Substitutions in a nanobody against an archaeal Like-Sm protein

The target was the core of a Like-Sm ribonucleoprotein from Thermoprotei.

Target sequence: MARGQEKGKLNLENPLKYLRAAVDNVVLVRLKDGNEYVGKLVFTDNTMNLILDDCTELSPETGEPVAKYGRIMIRGSYVLFISLDYHKVMK

Starting nanobody, numbered sequentially along the chain: QVQLVESGGGLVQAGGSLRLSCAASGFTSPIYVLAWYRQAPGKEREWVAAIIVVNDRMKYADSVKGRFTISRDNAKNTVYLQMNSLKPEDTAVYYCYVNTPGDYWGQGTQVTVSA

Computed backbone of the complex, before any changes:
Amino acid sequence: MARGQEKGKLNLENPLKYLRAAVDNVVLVRLKDGNEYVGKLVFTDNTMNLILDDCTELSPETGEPVAKYGRIMIRGSYVLFISLDYHKVMK
Amino acid sequence: QVQLVESGGGLVQAGGSLRLSCAASGFTSPIYVLAWYRQAPGKEREWVAAIIVVNDRMKYADSVKGRFTISRDNAKNTVYLQMNSLKPEDTAVYYCYVNTPGDYWGQGTQVTVSA
């Protein structure tokens, strides 16, 4: 596809910058085993280790909230992807 | 004060359509999931459709895929369920559900699909 640039002023030089800017905001984390977690990001580092607060586990098949955790730590090596609210992190 | 107010339920013939609305107000915490559940008489409450808010991803139960569409209007804090090609087995009380750090349920709206 010929689209090299997204609309707006997104800087793509360092994607970890946007993850760090998402601290105190809600993220969704999908692990390599397929499980998904949504919660408030309270910590991240350069290897994508994460701490989520007020975390809800979502069913990988239905997206249904199936369990709650207070605070969890996720090793970066288990992360498949992280969804964040682009508009909130670009404030 | 958190409020969830459903509307749009009613009686409809099989093959027909209804659109449910859920107006959400009073939330001070971030919203994680917006969803619709339903409960038919004598059955457990079951999940129907959801929006995962952070990435606006929609998911559907297999029984409604292709027939129902969940959506939201960010400006009005309203979630919708468009229900097409309705079947008698879709008859249930439909509940709006909001997942934040807490769980919030509406009081429900009845949908009845006659043969």

The structures and binding effects were all computed rather than measured, and they may be mistaken.

We began with V54M, in the nanobody's CDR2, where Val54 rested against the target's Val27, Leu28 and Leu84. Our model suggested that this substitution severely hindered recognition of the target. The variant could not be placed reliably, so there were no new contacts to inspect. Perhaps the long, flexible methionine did not fit a hydrophobic patch that suited compact valine. The starting design remained the reference, the design to beat.

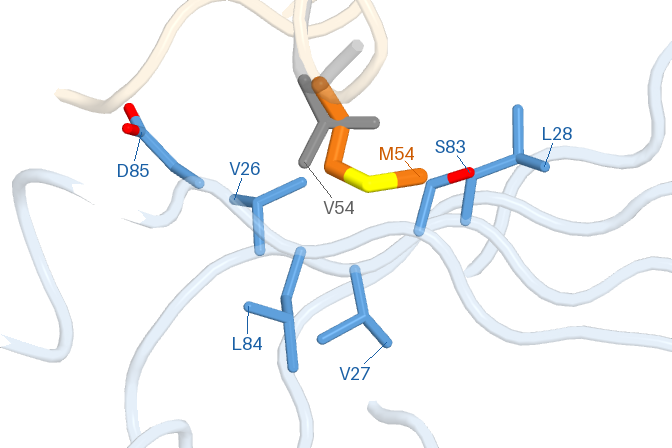
V54M overlaid on the reference pose near the target's Val27, Leu28 and Leu84, with the old side chain gray, the new one orange and target residues blue. Only one of the repeated predictions is pictured each time, with dashes for its possible hydrogen bonds; a bond that most other predictions lack is treated as absent in the text.

Next came D103E, in CDR3, where Asp103 formed a salt bridge with the target's Lys68. Engineered into the reference, it was predicted to loosen binding greatly. Again no trustworthy binding pose emerged. Glutamate keeps the charge and adds just one methylene, which suggested that the exact placement of the carboxylate mattered.

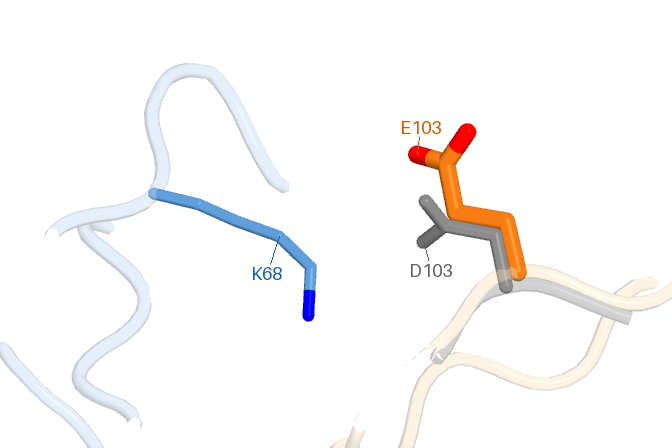
D103E beside the target's Lys68.

G102D changed the neighboring CDR3 residue, a glycine that only grazed the target's Lys68. In our computational screen, it was predicted to strengthen binding, and the variant became the reference. The aspartate also did little more than graze Lys68, so direct contacts did not explain the gain. A second negative charge near the lysine may have helped at a distance, or replacing glycine may have steadied the loop.

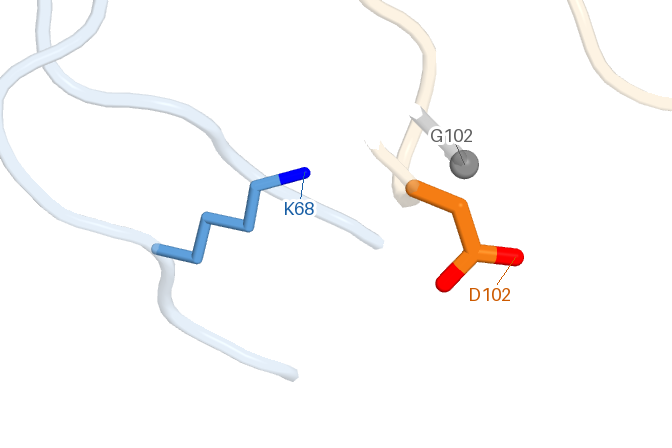
G102D near the target's Lys68.

One step back along CDR3 was P101M. Pro101 lay against the target's Asp54 and hydrogen-bonded to Lys68 through its backbone. The substitution was a predicted loss for binding. Methionine kept both contacts, and the nanobody's Ile52 picked up the target's Gly63, but the nanobody's Thr100 lost its backbone hydrogen bond to Lys68. The proline ring may have been holding the loop in a useful shape.

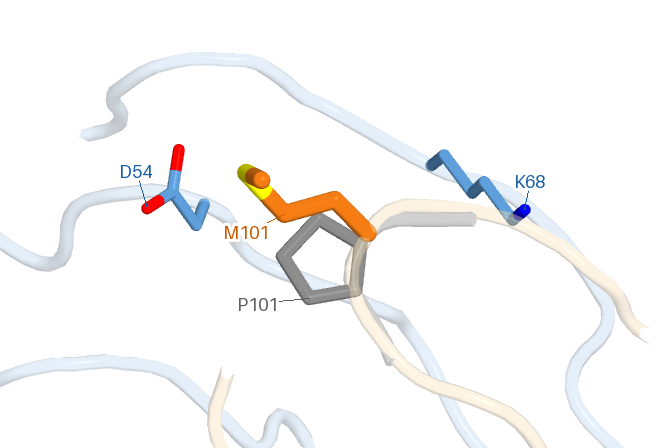
P101M with the target's Asp54 and Lys68.

Y97W replaced a CDR3 tyrosine that leaned on Pro65, in a loop of the target. For this variant, predicted affinity fell. Tryptophan still met Pro65 and added no other partner. Aromatic rings often stack well on proline, and the contacts left it unclear why the larger ring did less well.

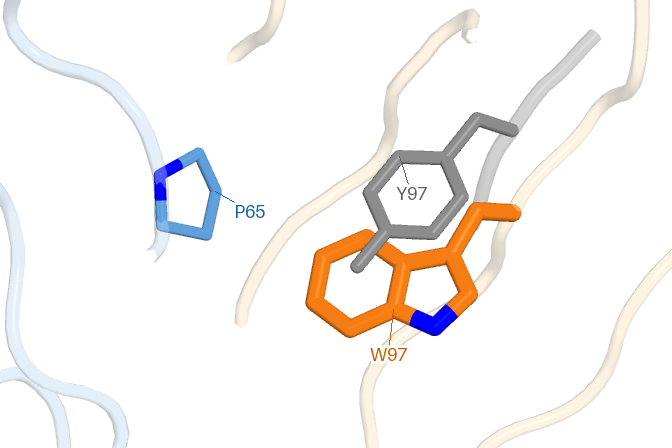
Y97W against the target's Pro65.

I52F and N55R came together in CDR2. Ile52 touched the target's Leu28 and Leu58, while Asn55 sat against Ser83 and hydrogen-bonded to it. The modelled interface was far less stable afterward. Phe52 touched Leu58 and Gly63, and Arg55 merely brushed Ser83, Asp85 and His87. The whole pose shifted, bringing contacts with the target's Met90 and Lys91 but parting the nanobody's Tyr32 from Gly39 and breaking the salt bridge from its Arg57 to Glu36. The added bulk may have displaced the loop, though neither substitution could be blamed individually.

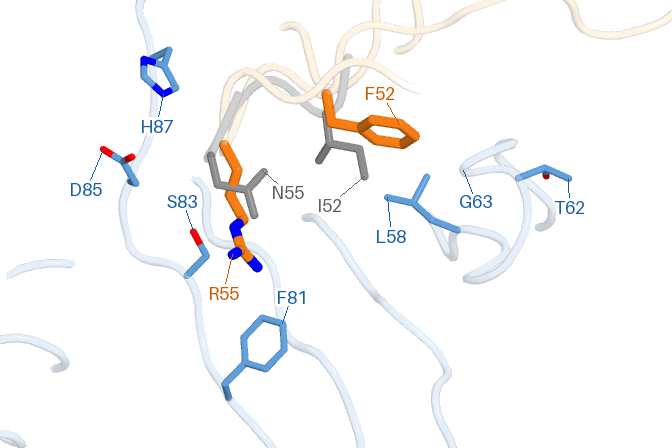
I52F and N55R among the target's Leu58, Gly63, Ser83, Asp85 and His87.

Y97L and P101N then revisited CDR3, replacing the tyrosine on the target's Pro65 and the proline that met Asp54 and Lys68. Our model suggested that the pair hindered recognition. Leu97 still touched Pro65 and Asn101 still touched Asp54, but the backbone hydrogen bond from position 101 to Lys68 was gone. Ile52 of the nanobody again reached Gly63. A looser loop, the missing aromatic ring or both could have been responsible.

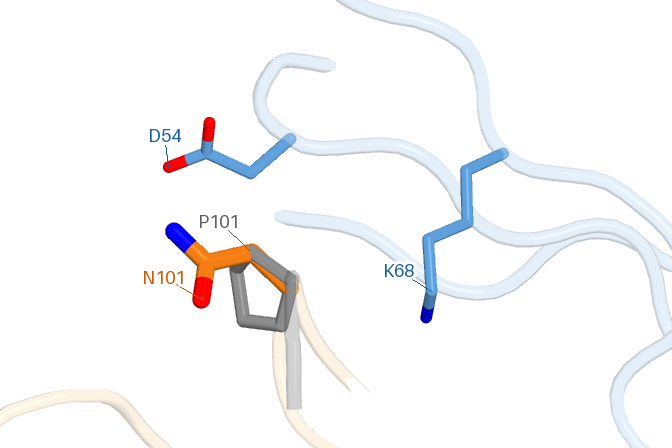
P101N with the target's Asp54 and Lys68.

Y32T was paired with P101H. Tyr32, in CDR1, spread across the target's Val26, Val38, Gly39 and Thr56 and hydrogen-bonded to the backbone of Asp54, the residue that Pro101 also touched. Introduced into the reference, the two were expected to loosen binding. His101 kept the proline's contacts, and the nanobody's Asn99 gained a hydrogen bond to Lys68, but Thr32 reached only the two valines. That smaller footprint was a plausible cause, although the proline had gone too.

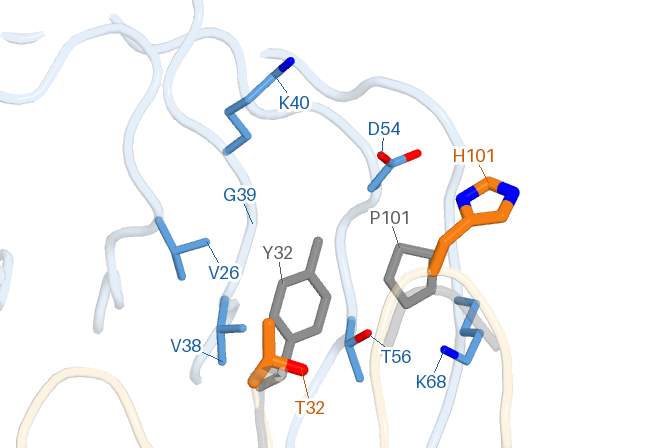
Y32T and P101H with the target's Val26, Val38, Gly39, Asp54, Thr56 and Lys68.

Y32L tested that same broadly engaged tyrosine on its own. In the screen, it was predicted to weaken binding sharply. Leucine held on to the target's Val26 and Val38 but gave up Gly39, Thr56 and the hydrogen bond to Asp54. Hydrophobicity alone seemed insufficient here. A flat ring can lie close over a glycine in a strand, and tyrosine adds a polar tip that leucine lacks.

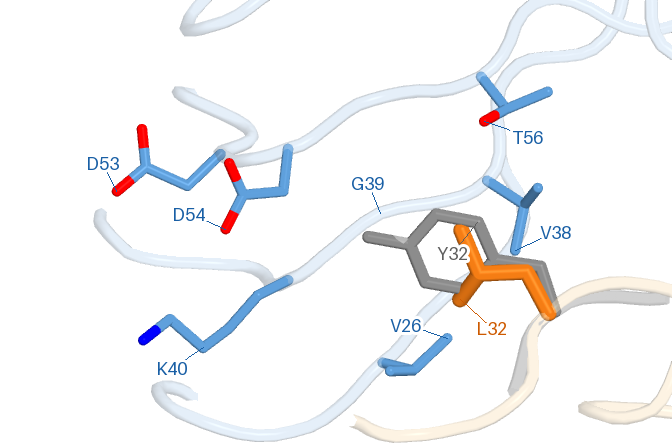
Y32L over the target's Val26, Val38, Gly39, Asp54 and Thr56.

I52T altered the CDR2 isoleucine that touched the target's Leu28 and Leu58. It was a predicted gain for binding, and we carried it forward alongside G102D. Threonine made only faint contact with Leu58, and the nanobody's Lys59 lost touch with Gly63, so the contacts offered no explanation. A smaller side chain that was still beta-branched may have let the surrounding residues settle more comfortably.

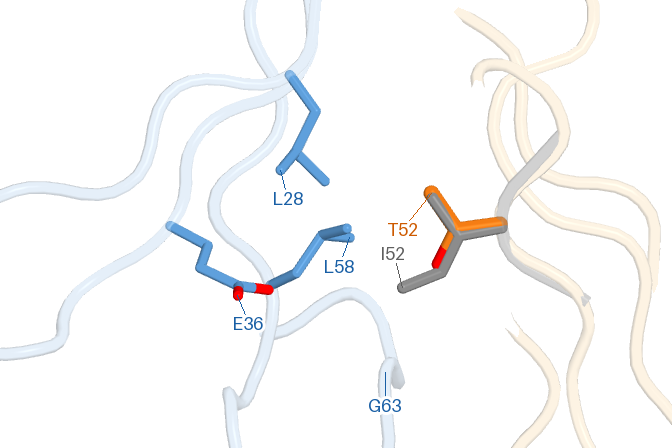
I52T near the target's Leu28 and Leu58.

T100A and D102E arrived together in CDR3. Thr100 made a backbone hydrogen bond to the target's Lys68, and Asp102 lay at the margin of the same lysine. Predicted affinity rose, and both substitutions joined the reference. Ala100 had no consistent target contact, and Glu102 remained marginal. The hydrogen bond from position 100 was apparently dispensable, a reason for caution about blaming its loss in P101M. The contacts did not reveal why the pair helped, or which member mattered.

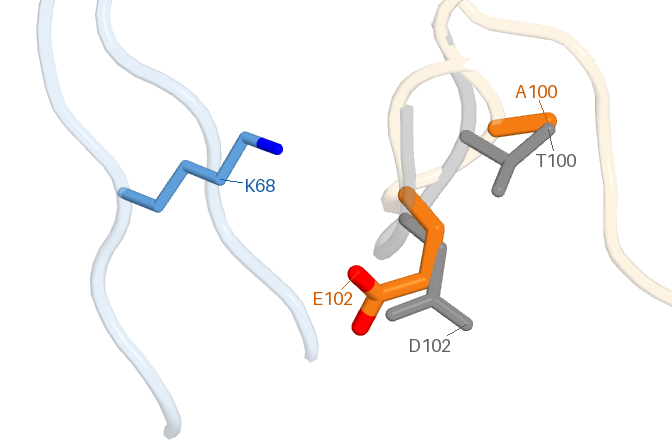
T100A and D102E near the target's Lys68.

D103Q put an amide in place of the aspartate that formed the salt bridge to the target's Lys68. The computed interface was less stable. Gln103 made no lasting contact, and the nanobody's Glu102 took over the bridge. That exchange may have softened the loss without making up for it. Together with D103E, the result pointed to a preference for a short acidic side chain at 103.

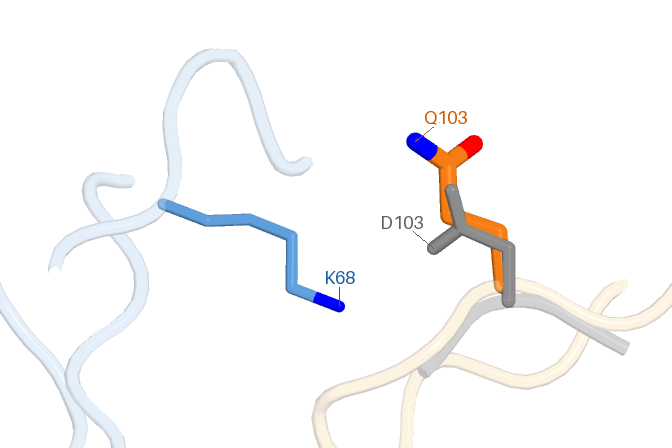
D103Q beside the target's Lys68.

E102I replaced the glutamate on the fringe of the target's Lys68. Our model suggested that it badly hindered recognition, and no dependable pose was found. Lost charge was unlikely to be the whole story, since the starting design had a defined pose with glycine here. A branched hydrophobic residue may have distorted the loop or suited its charged surroundings poorly.

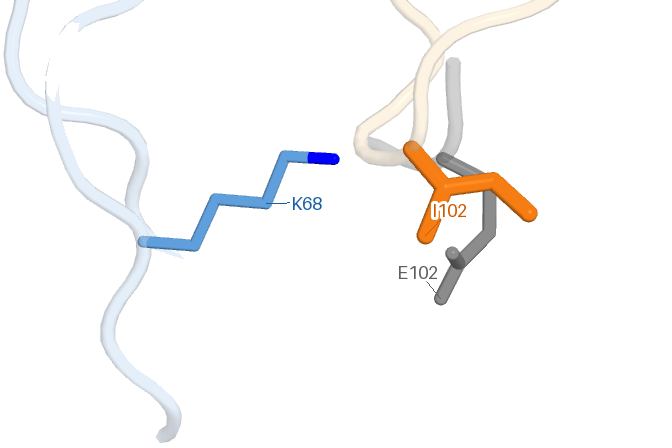
E102I overlaid on the reference pose near the target's Lys68.

Y32K returned to the CDR1 tyrosine that covered the target's Val26, Val38, Gly39 and Thr56 and bonded to Asp54. Built into the reference, it was predicted to loosen binding. Lysine kept the valines and hydrogen-bonded to both Thr56 and the Asp54 backbone, but it left Gly39. Elsewhere the nanobody's Val54 gained Leu84, its Val33 lost Leu58, and its Pro101 lost the bond to Lys68. A long chain with a polar end seemed to imitate tyrosine only in part.

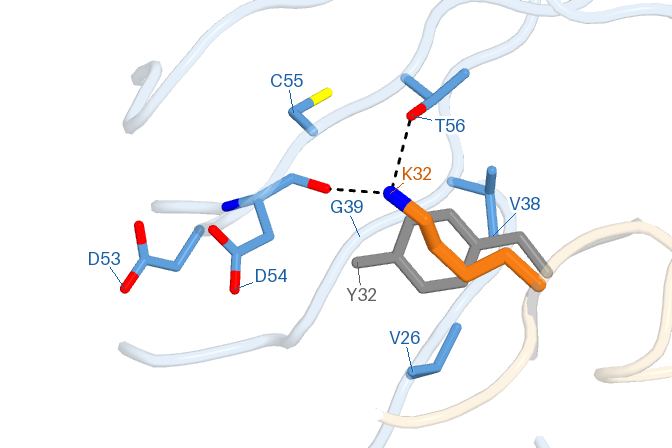
Y32K with the target's Val26, Val38, Gly39, Asp54 and Thr56.

Y32L was then combined with N99Y, which replaced a CDR3 asparagine resting on the target's Pro65. The screen predicted much weaker binding. Leu32 again reached only the two valines. Tyr99 hydrogen-bonded to Thr56 and lay against Thr56, Pro65 and Lys68, but the nanobody lost the salt bridge from Asp103 and the contact between its Val33 and Leu58. The new ring may have crowded the lysine, although Y32L had already been very costly alone in an earlier reference.

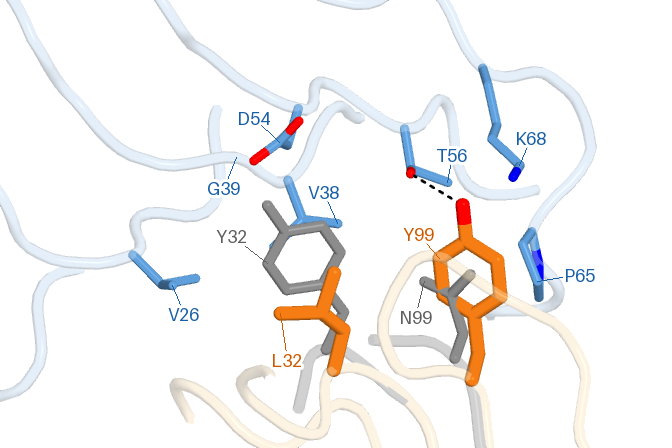
Y32L and N99Y with the target's Val26, Val38, Thr56, Pro65 and Lys68.

Y32Q and T52A changed the same tyrosine and the CDR2 threonine that skimmed the target's Leu58 and Gly63. Together they were a large predicted loss for binding. Gln32 hydrogen-bonded to Thr56 and the Asp54 backbone and touched Val38, but lost Val26 and Gly39. Ala52 scarcely reached Leu28. The nanobody's Val54 gained Leu84 and its Asn99 bonded to Thr56. Extra hydrogen bonds seemed a poor trade for the ring, though the alanine may have shared the blame.

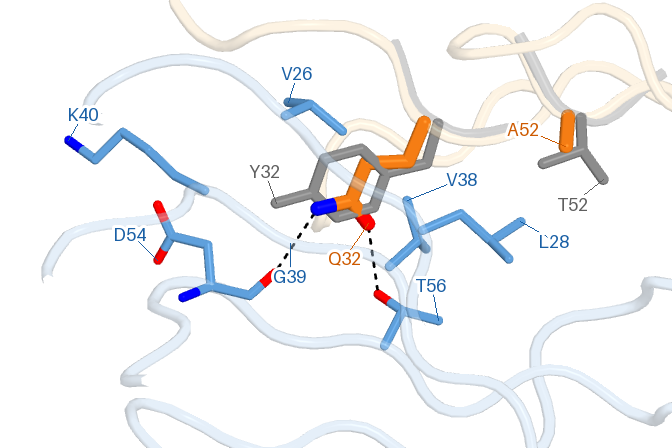
Y32Q and T52A with the target's Val26, Leu28, Val38, Asp54 and Thr56.

Y32M and D103E altered both the tyrosine on the target's strands and the aspartate paired with Lys68. Predicted affinity dropped steeply, and the model could not settle on a pose. D103E alone had done the same to the starting design, so this variant told us little about methionine at 32.

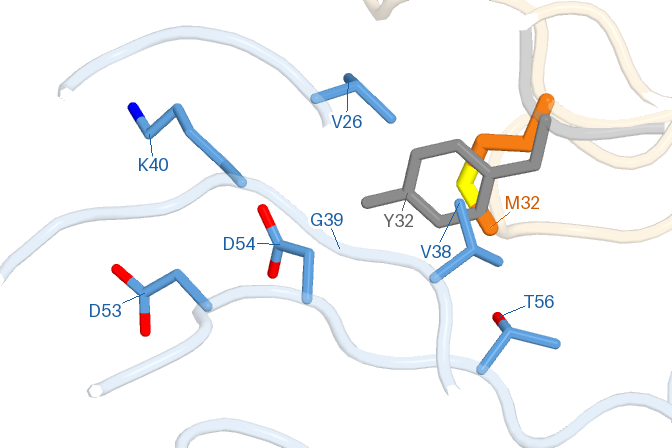
Y32M overlaid on the reference pose near the target's Val26, Val38, Gly39, Asp54 and Thr56.

N55D and N99S replaced two asparagines, the one in CDR2 that bonded to the target's Ser83 and the one in CDR3 that rested on Pro65. The modelled interface was much less stable. Asp55 kept both its contact and its hydrogen bond with Ser83, while Ser99 only brushed Pro65 and Lys68. Thinner contact at 99, or a new negative charge in the vicinity of the target's Asp85, might have been the cause, but the two were not separated.

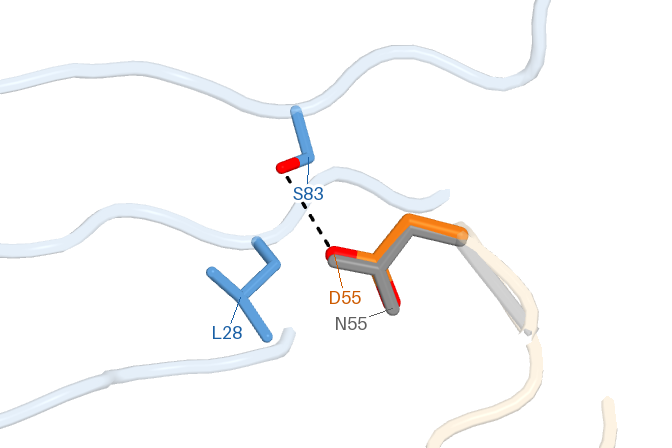
N55D with the target's Leu28 and Ser83.

The best design therefore carried I52T, T100A and G102E, the last reached by way of aspartate. It was predicted to bind far better than the start, with a confidently modelled interface.

Final sequence: QVQLVESGGGLVQAGGSLRLSCAASGFTSPIYVLAWYRQAPGKEREWVAAITVVNDRMKYADSVKGRFTISRDNAKNTVYLQMNSLKPEDTAVYYCYVNAPEDYWGQGTQVTVSA

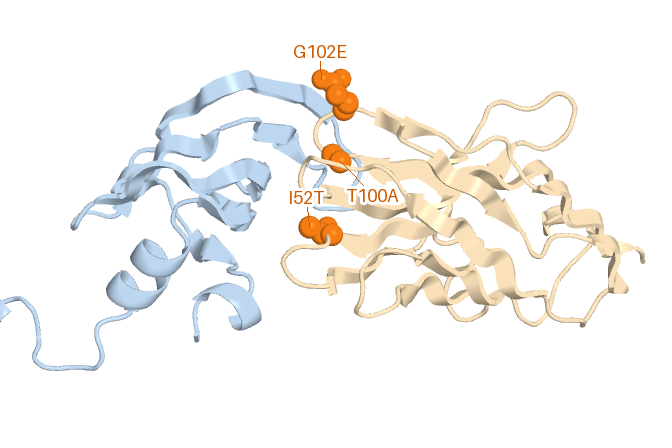
The final complex, with the target pale blue, the nanobody pale orange and the side chains that differ from the start as orange spheres.

So what did this target want? The predictions favored keeping the main contacts and adjusting their edges. At nanobody position 32 they favored tyrosine, with its ring across the target's Val26, Val38, Gly39 and Thr56 and a hydrogen bond to the Asp54 backbone. At 54 they favored compact valine on the strand from Val26 to Leu28, and at 103 a short aspartate facing Lys68. Tyr97 and Asn99 on the target's Pro65, Pro101 on its Asp54 and Asn55 on its Ser83 also looked worth keeping, although the asparagines were only changed alongside other residues.

Several supporting contacts were never varied. The nanobody's Pro30 met Val26, Val33 met Leu58, and Arg57 bridged to Glu36 despite the nearby like charge of the target's Arg30. Its Lys59 and the framework residues Tyr37 and Trp47 held the target loop from Pro60 to Glu64.

At the edges, the predictions favored a modest threonine at 52 and an acidic residue at 102, with alanine at 100 supported only in combination with Glu102. They argued against replacing Tyr32, lengthening the side chains at 54 or 103, putting a branched hydrophobic residue at 102, or enlarging 52 and 55 together.